Student: The target is a bacterial GIY-YIG nuclease family protein: MDAEIADYIASVILLAKATFHSVQHSTDSTPKRSILRLEAGYGSYRVLVTELFSDNRRRKYRYYLLQDNYVEAGFDNSPDPRAIRLKYGSIGQAHVGELIPHLHQVDKTELTLTDEIVFQAFVQWLQENYPTPS

The starting nanobody, numbered sequentially along its chain, is: QVQLVESGGGLVQAGDSLRLSCAASGLRVRIFNMGWFRQAPGREREFVASIQPNGTTNYGTDSVKGRFAISRDNAKNTMYLQMNSLKPEDTAVYYCAAVRLPPSGKPEFYWGQGTQVTVSS

Structure prediction before any mutation:
């Protein structure tokens, strides 16, 4: 694993354990990819975190806040035709598979474009919009 | 300038104990979430232990739980890792880390340079 990626993954784990409760995580690395999966509690919500770094340093992330099985918010950059349409005005094959940062809300029925974010930004956003800890 | 400096590493025998220290300057350990990570050659960096400002501790794997204890001394601005009943598989470079998310402003992350622990069989 690249040292920069290892440092980032470690910082995600440390910040999650400082912010959330009941944190469980796993890491998996091969020469071609590194992945962190983490699940935790945040007040009455569940938090699901994925960080994936592929062979060409392409980064995919998913930060989901759930109430039961309802998606309150889901930041991710996975390929999505709706994100392509919002960014480029059409779906066209030129952009298929492109990683476009976006936010899911209302149980994934609403999608808006975002800047690319890192885990620390998600935690800050979460504490600002869903203040639950005391 | 923030600096985290690990010390206390070395070569020991299986069954021995070591105490690692992480001396901080430019930040106060009292208000940071402090942690230890380790990395053996050819392996991923692994979470070992953490301590929050309120004193809550967390440990990584069952193999370190009960053998390792994290603590801090706020007056000395230093964090510790007591390692007992050391095994050859504990051989690694041990890294000190500090993280804080202030109420306003950017997240703060800091890493030490590491200290080598080698446990011979």
């Amino acid at each position: 694993m690249d040292a920069e990626i290892a440092d980032y993954i470690a910082s995600v784990i440390l910040l999650a354990k400082a912010t959330f409760h009941s944190v469980q995580h796993s890491t998996d690395s091969t020469p071609k990819r590194s992945i962190l999966r983490l699940e935790a509690g945040y007040g009455s919500y569940r938090v699901l975190v994925t960080e994936l770094f592929s062979d060409n340093r392409r980064r995919k992330y998913r930060y989901y806040l759930l109430q039961d099985n309802y998606v309150e918010a889901g930041f991710d950059n996975s390929p999505d035709p709706r994100a392509i349409r919002l960014k480029y005005g059409s779906i066209g094959q030129a952009h298929v598979g492109e990683l476009i940062p976006h936010l899911h809300q209302v149980d994934k029925t609403e999608l808006t474009l975002t800047d690319e974010i890192v885990f620390q930004a998600f935690v800050q956003w979460l504490q600002e919009n869903y203040p639950t800890p005391s | 300038q923030v600096q985290l400096v690990e010390s206390g590493g070395g070569l020991v025998q299986a069954g021995d104990s070591l105490r690692l220290s992480c001396a901080a300057s430019g930040l106060r350990v009292r208000i940071f979430n402090m942690g230890w990570f380790r990395q053996a050659p050819g392996r991923e960096r692994e979470f070992v232990a953490s301590i929050q400002p309120n004193g809550t501790t967390n440990y990584g794997t069952d193999s370190v739980k009960g053998r390792f204890a994290i603590s801090r001394d706020n007056a000395k601005n230093t964090m510790y890792l007591q390692m007992n009943s050391l095994k050859p598989e504990d051989t690694a470079v041990y890294y000190c880390a500090a993280v804080r998310l202030p109420p306003s402003g950017k997240p703060e992350f800091y890493w030490g340079q590491g200290t080598q622990v080698t446990v011979s069989s």

Tutor: All structures and binding effects here are computed predictions, not measurements.

Student: What does M34→L do in the nanobody's CDR1?

Tutor: It is predicted to be harmless, with no real gain, so the parent sequence stays. Both hydrophobic side chains only graze target L14.

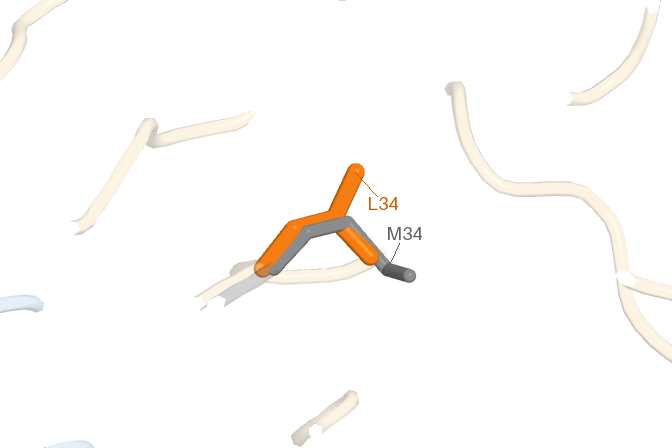
M34→L, with no target residue near enough to draw; close-ups show old side chains gray, new ones orange and target residues blue. Each close-up shows one of several predicted models, with close polar atoms joined by dashes; the text goes by what most predictions agree on, which may be fewer bonds.

Student: And P53→I in CDR2?

Tutor: That is predicted to weaken binding greatly. P53 has no stable target contact, so contacts don't explain why the mutant cannot be placed reliably. Proline's rigid ring may help shape the loop.

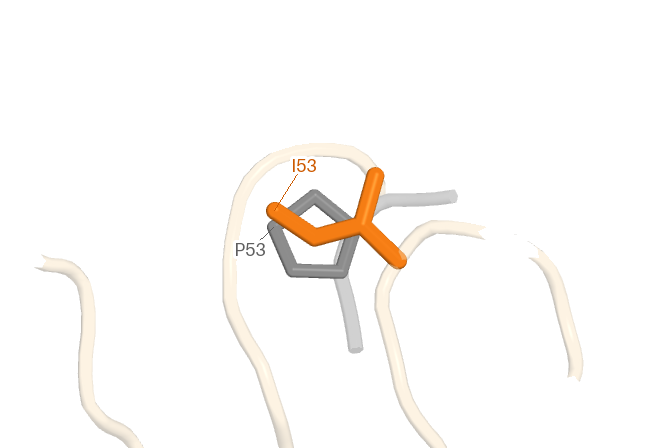
P53→I, with no target residue close enough to show.

Student: What about L101→Y in CDR3?

Tutor: It underperforms in silico. L101 rests against V123 and Q124 in a target helix, while the mutant's position is uncertain. A broad aromatic ring may fit there less well.

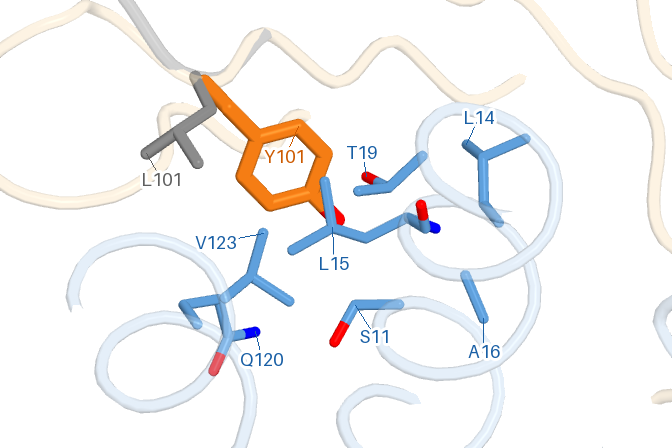
L101→Y overlaid on the parent's pose, near target L15, Q120 and V123.

Student: How does N33→D + L101→I fare?

Tutor: The pair is predicted to be very harmful, and no dependable binding arrangement emerges. One edit puts a charge where CDR1's N33 meets target A18; the other moves a branch toward the backbone beside target V123 and Q124. Either could be responsible.

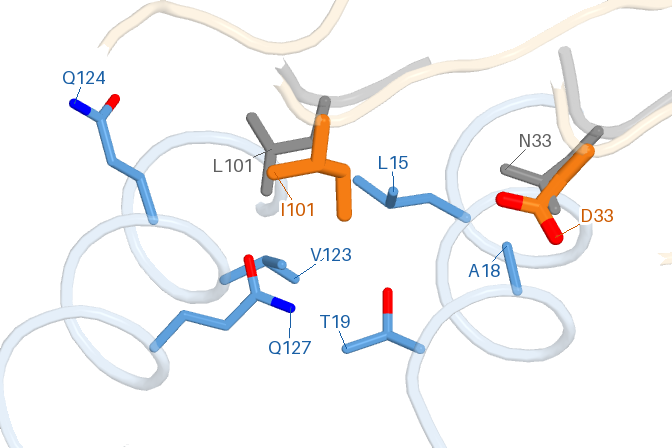
N33→D + L101→I, with target A18, V123 and Q124.

Student: And S50→Y + L101→I?

Tutor: Predicted binding diminishes sharply, again without a trustworthy pose. S50 in CDR2 just brushes target L14 and K17, so tyrosine might crowd them, but its effect cannot be separated from the isoleucine's.

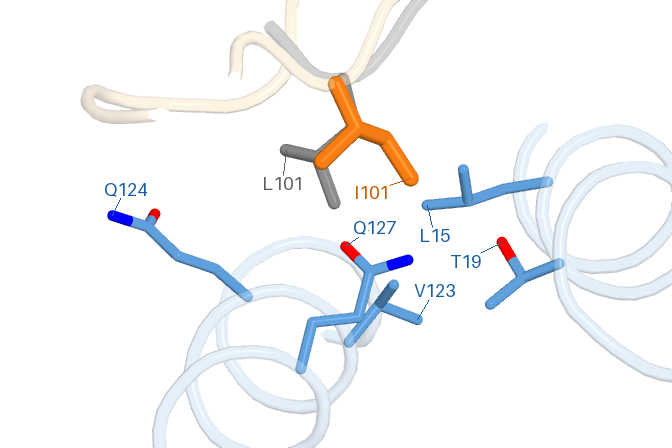
L101→I, with target L15, V123 and Q124.

Student: What happens with S50→D?

Tutor: It is predicted to be neutral, and the parent sequence stays. Aspartate lies against target K17 more fully than serine does, suiting its positive charge. Other contacts shuffle: nanobody F47 gains target H25, for example, while nanobody Q52 stops packing against target A18. The changes may cancel.

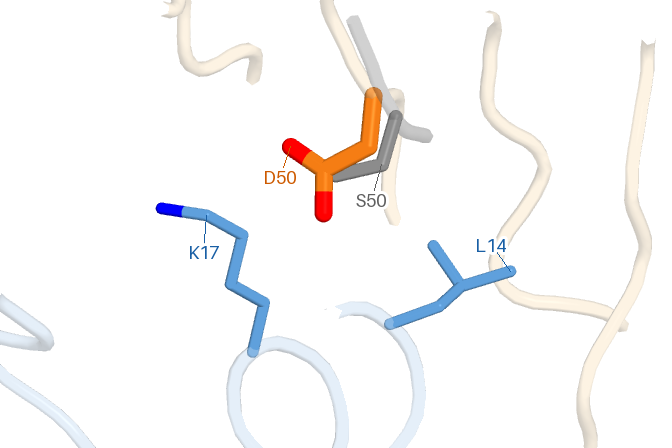
S50→D, with target L14 and K17.

Student: What about G35→S + A97→L, in CDR1 and CDR3?

Tutor: This mutant underperforms badly in silico and has no clear placement. Both original residues are tiny and lightly touch target L14. Enlarging one or both may take up room that L14 needs.

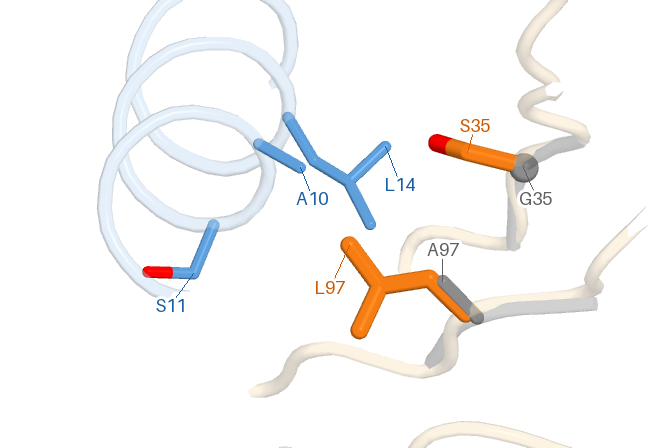
G35→S + A97→L overlaid on the parent's pose, near target A10, S11 and L14.

Student: How does L101→S do?

Tutor: It is predicted to weaken binding, and the pose becomes uncertain. Small, polar serine probably cannot replace leucine's nonpolar surface against target V123 and Q124.

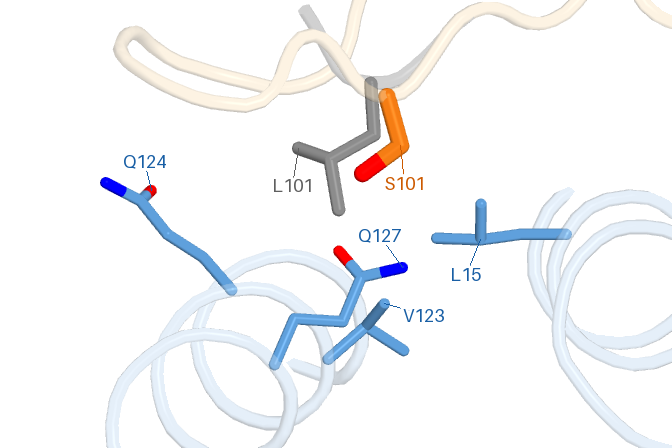
L101→S, with target L15, V123 and Q124.

Student: And L101→H?

Tutor: Histidine is predicted to be harmful too, with no reliable model of the complex. Since serine, histidine and tyrosine all fall short, the patch around target V123 seems to prefer an aliphatic side chain of leucine's size.

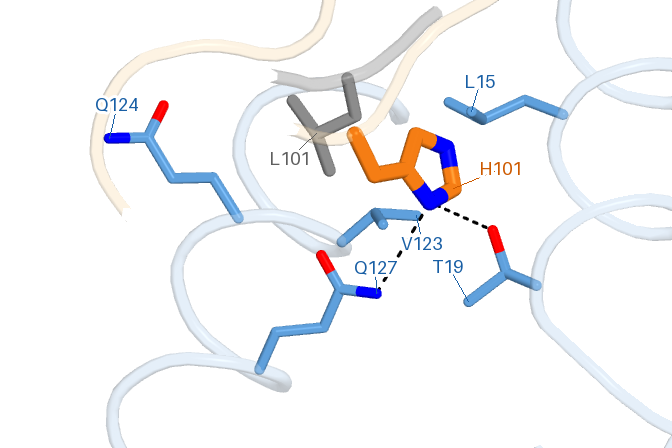
L101→H, with target T19, V123 and Q124.

Student: What does F109→R do in CDR3?

Tutor: It is predicted to diminish binding severely. F109 covers target S11, L15 and Q120, spanning helices. The mutant has no convincing pose, perhaps because a flexible, charged chain replaces a flat hydrophobic ring.

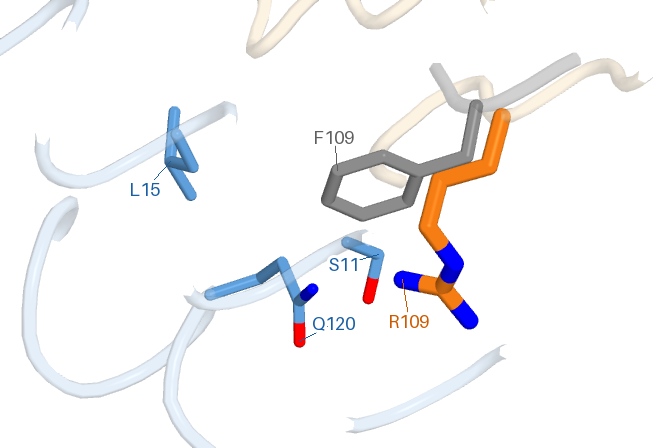
F109→R, with target S11, L15 and Q120.

Student: And N33→L?

Tutor: It underperforms in silico, leaving the binding arrangement unresolved. Leucine might seem a natural partner for target A18, so that contact doesn't explain the result. Asparagine's shape or polarity may matter to the loop.

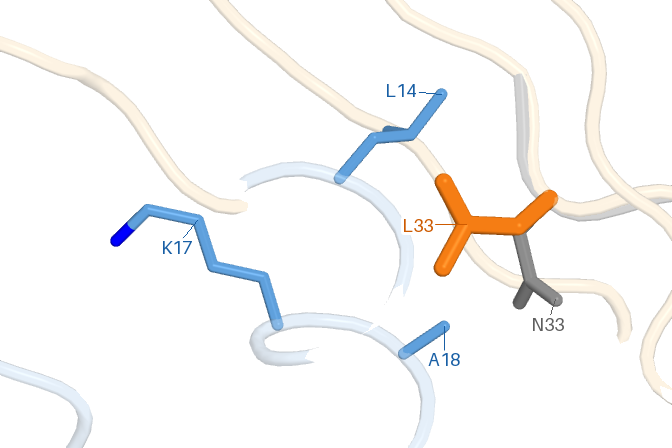
N33→L overlaid on the parent's pose, near target L14, K17 and A18.

Student: What about N58→E + V99→L, in CDR2 and CDR3?

Tutor: Together they are predicted to strengthen binding, and this becomes the parent sequence. Where asparagine skims target K17, glutamate settles against it, bringing an opposite charge. L99 keeps valine's contacts with target L14 and L15, with more hydrophobic surface to offer. Nearby, nanobody L101 gains target L15 and Q120, and the nanobody's P102 backbone hydrogen-bonds to target Q124. Neither edit can take sole credit.

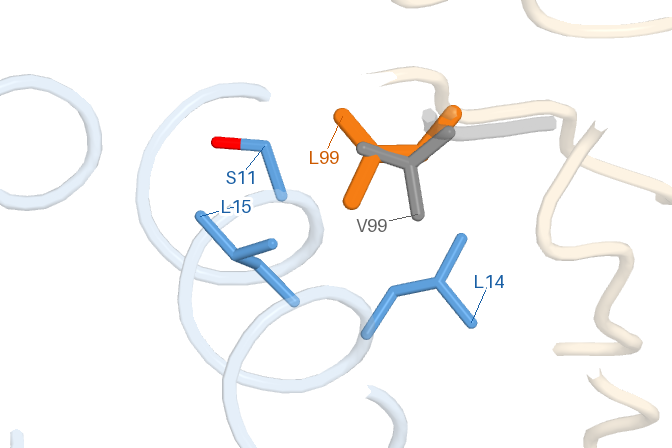
V99→L, with target S11, L14 and L15.

Student: From there, how does Q52→N + E58→S fare in CDR2?

Tutor: It outperforms in silico, and both edits join the parent sequence. S58 hydrogen-bonds to target K17, replacing glutamate's packing. The shorter N52 still touches target A18 but loses glutamine's hydrogen bonds to the backbone of target K17 and A18, and nanobody W111 stops packing against target D7. With those losses, contacts only partly explain the gain, though a negative charge at 58 appears unnecessary.

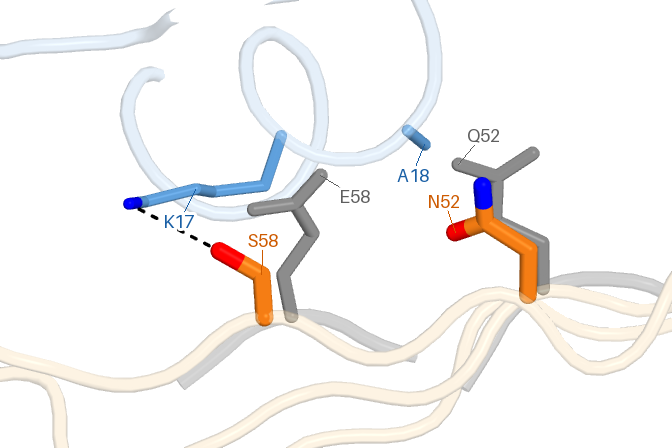
Q52→N + E58→S, with target K17 and A18.

Student: And N52→M + L99→W?

Tutor: That pair is predicted to be strongly harmful, and the nanobody can no longer be positioned with confidence. Methionine lengthens the side chain facing target A18, and tryptophan adds considerable bulk against target L14 and L15. Crowding at either spot is plausible.

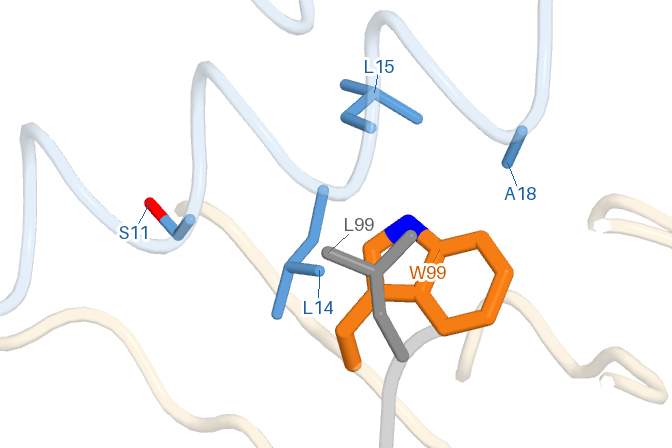
L99→W, with target S11, L14, L15 and A18.

Student: What about G105→D + F109→V in CDR3?

Tutor: They are predicted to weaken binding greatly. G105's backbone hydrogen bond to target Q124 disappears, and aspartate only skims target V118 and Q120. Valine keeps phenylalanine's contact with target S11 and adds A10, but nanobody L101 loses target V123 and Q124, and nanobody N33 loses target A18. The loop seems to shift, through either edit or both.

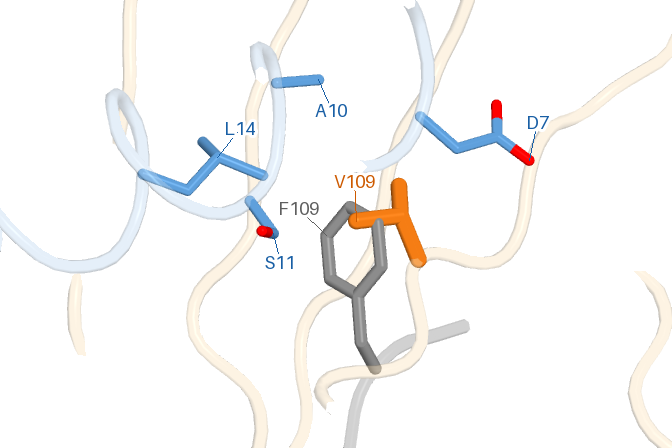
F109→V, with target D7, A10, S11 and L14.

Student: How does P107→L do in CDR3?

Tutor: It is predicted to boost binding and enters the parent sequence. Both residues lie against target Q120, so no new partner explains the gain. Leucine may cover that side chain better, or free the backbone to settle.

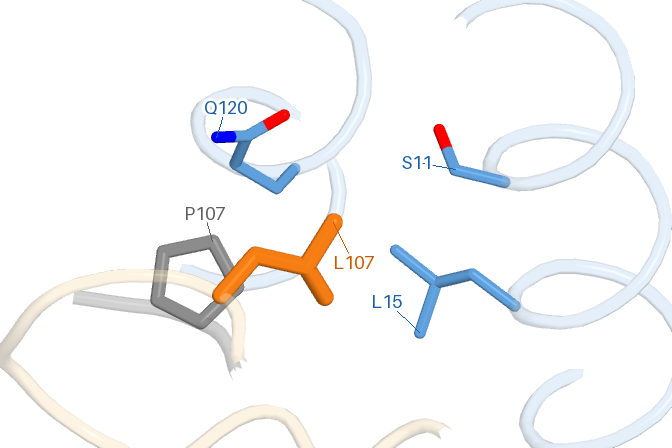
P107→L, with target S11, L15 and Q120.

Student: And G105→A?

Tutor: It is predicted to be harmful, so glycine stays. The backbone hydrogen bond to target Q124 survives, although nanobody F37 loses target L14. The local contacts offer no explanation, but the loop may need a bend that glycine makes most easily, which would also fit the aspartate mutant.

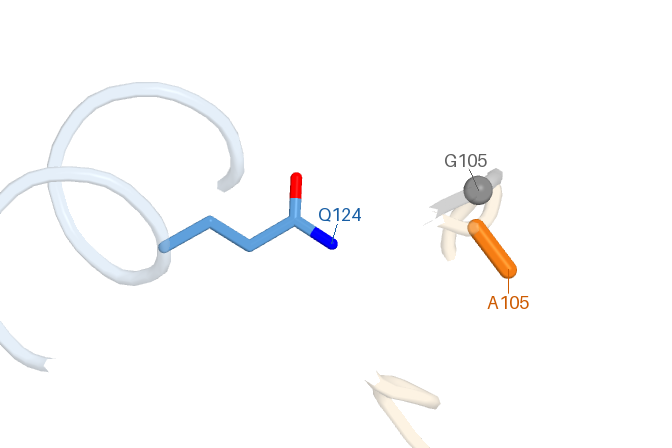
G105→A, with target Q124.

Student: Which design is best overall?

Tutor: The one carrying Q52→N + N58→S + V99→L + P107→L. It far outperforms the starting nanobody in silico, with a confidently modelled interface.

Its sequence is: QVQLVESGGGLVQAGDSLRLSCAASGLRVRIFNMGWFRQAPGREREFVASINPNGTTSYGTDSVKGRFAISRDNAKNTMYLQMNSLKPEDTAVYYCAALRLPPSGKLEFYWGQGTQVTVSS

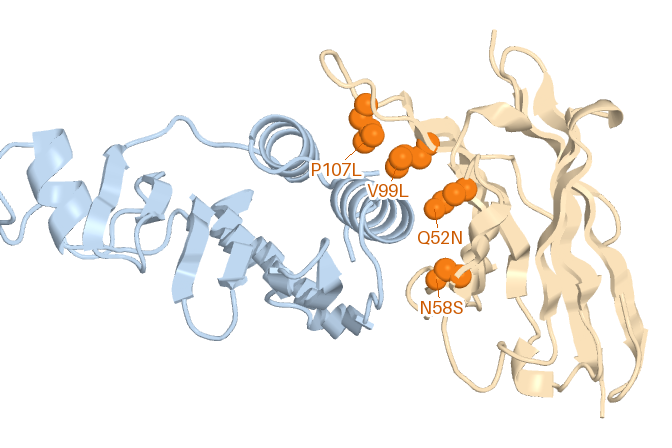
The final complex, with the target pale blue, the nanobody pale orange and side chains that differ from the start as orange spheres.

Student: What does this target want from a binder?

Tutor: The predictions favor hydrophobic cover for its helices. Nanobody L99 lies on target S11, L14 and L15, while L101 links target L15 to Q120, V123 and Q124, and L107 also meets target Q120. The nanobody's aromatic F37, F47, F109 and W111 together cover target A10, S11, I13, L14, K17 and H25.

Around that core, they favor compact polar side chains: nanobody N33 and N52 beside target A18, and nanobody S58 hydrogen-bonding to target K17. Further modelled hydrogen bonds join nanobody E44 to target S29, nanobody W111 to target D7, and the nanobody's P102 and G105 backbones to target Q124.

They favor keeping nanobody P53 and G105, and avoiding leucine at 33, polar or aromatic replacements at 101, and arginine at 109. Added bulk at 35, 50, 52, 97 or 99 also calls for caution, though that evidence comes only from paired edits, and modest growth, as in D50 or L99, appears to fit.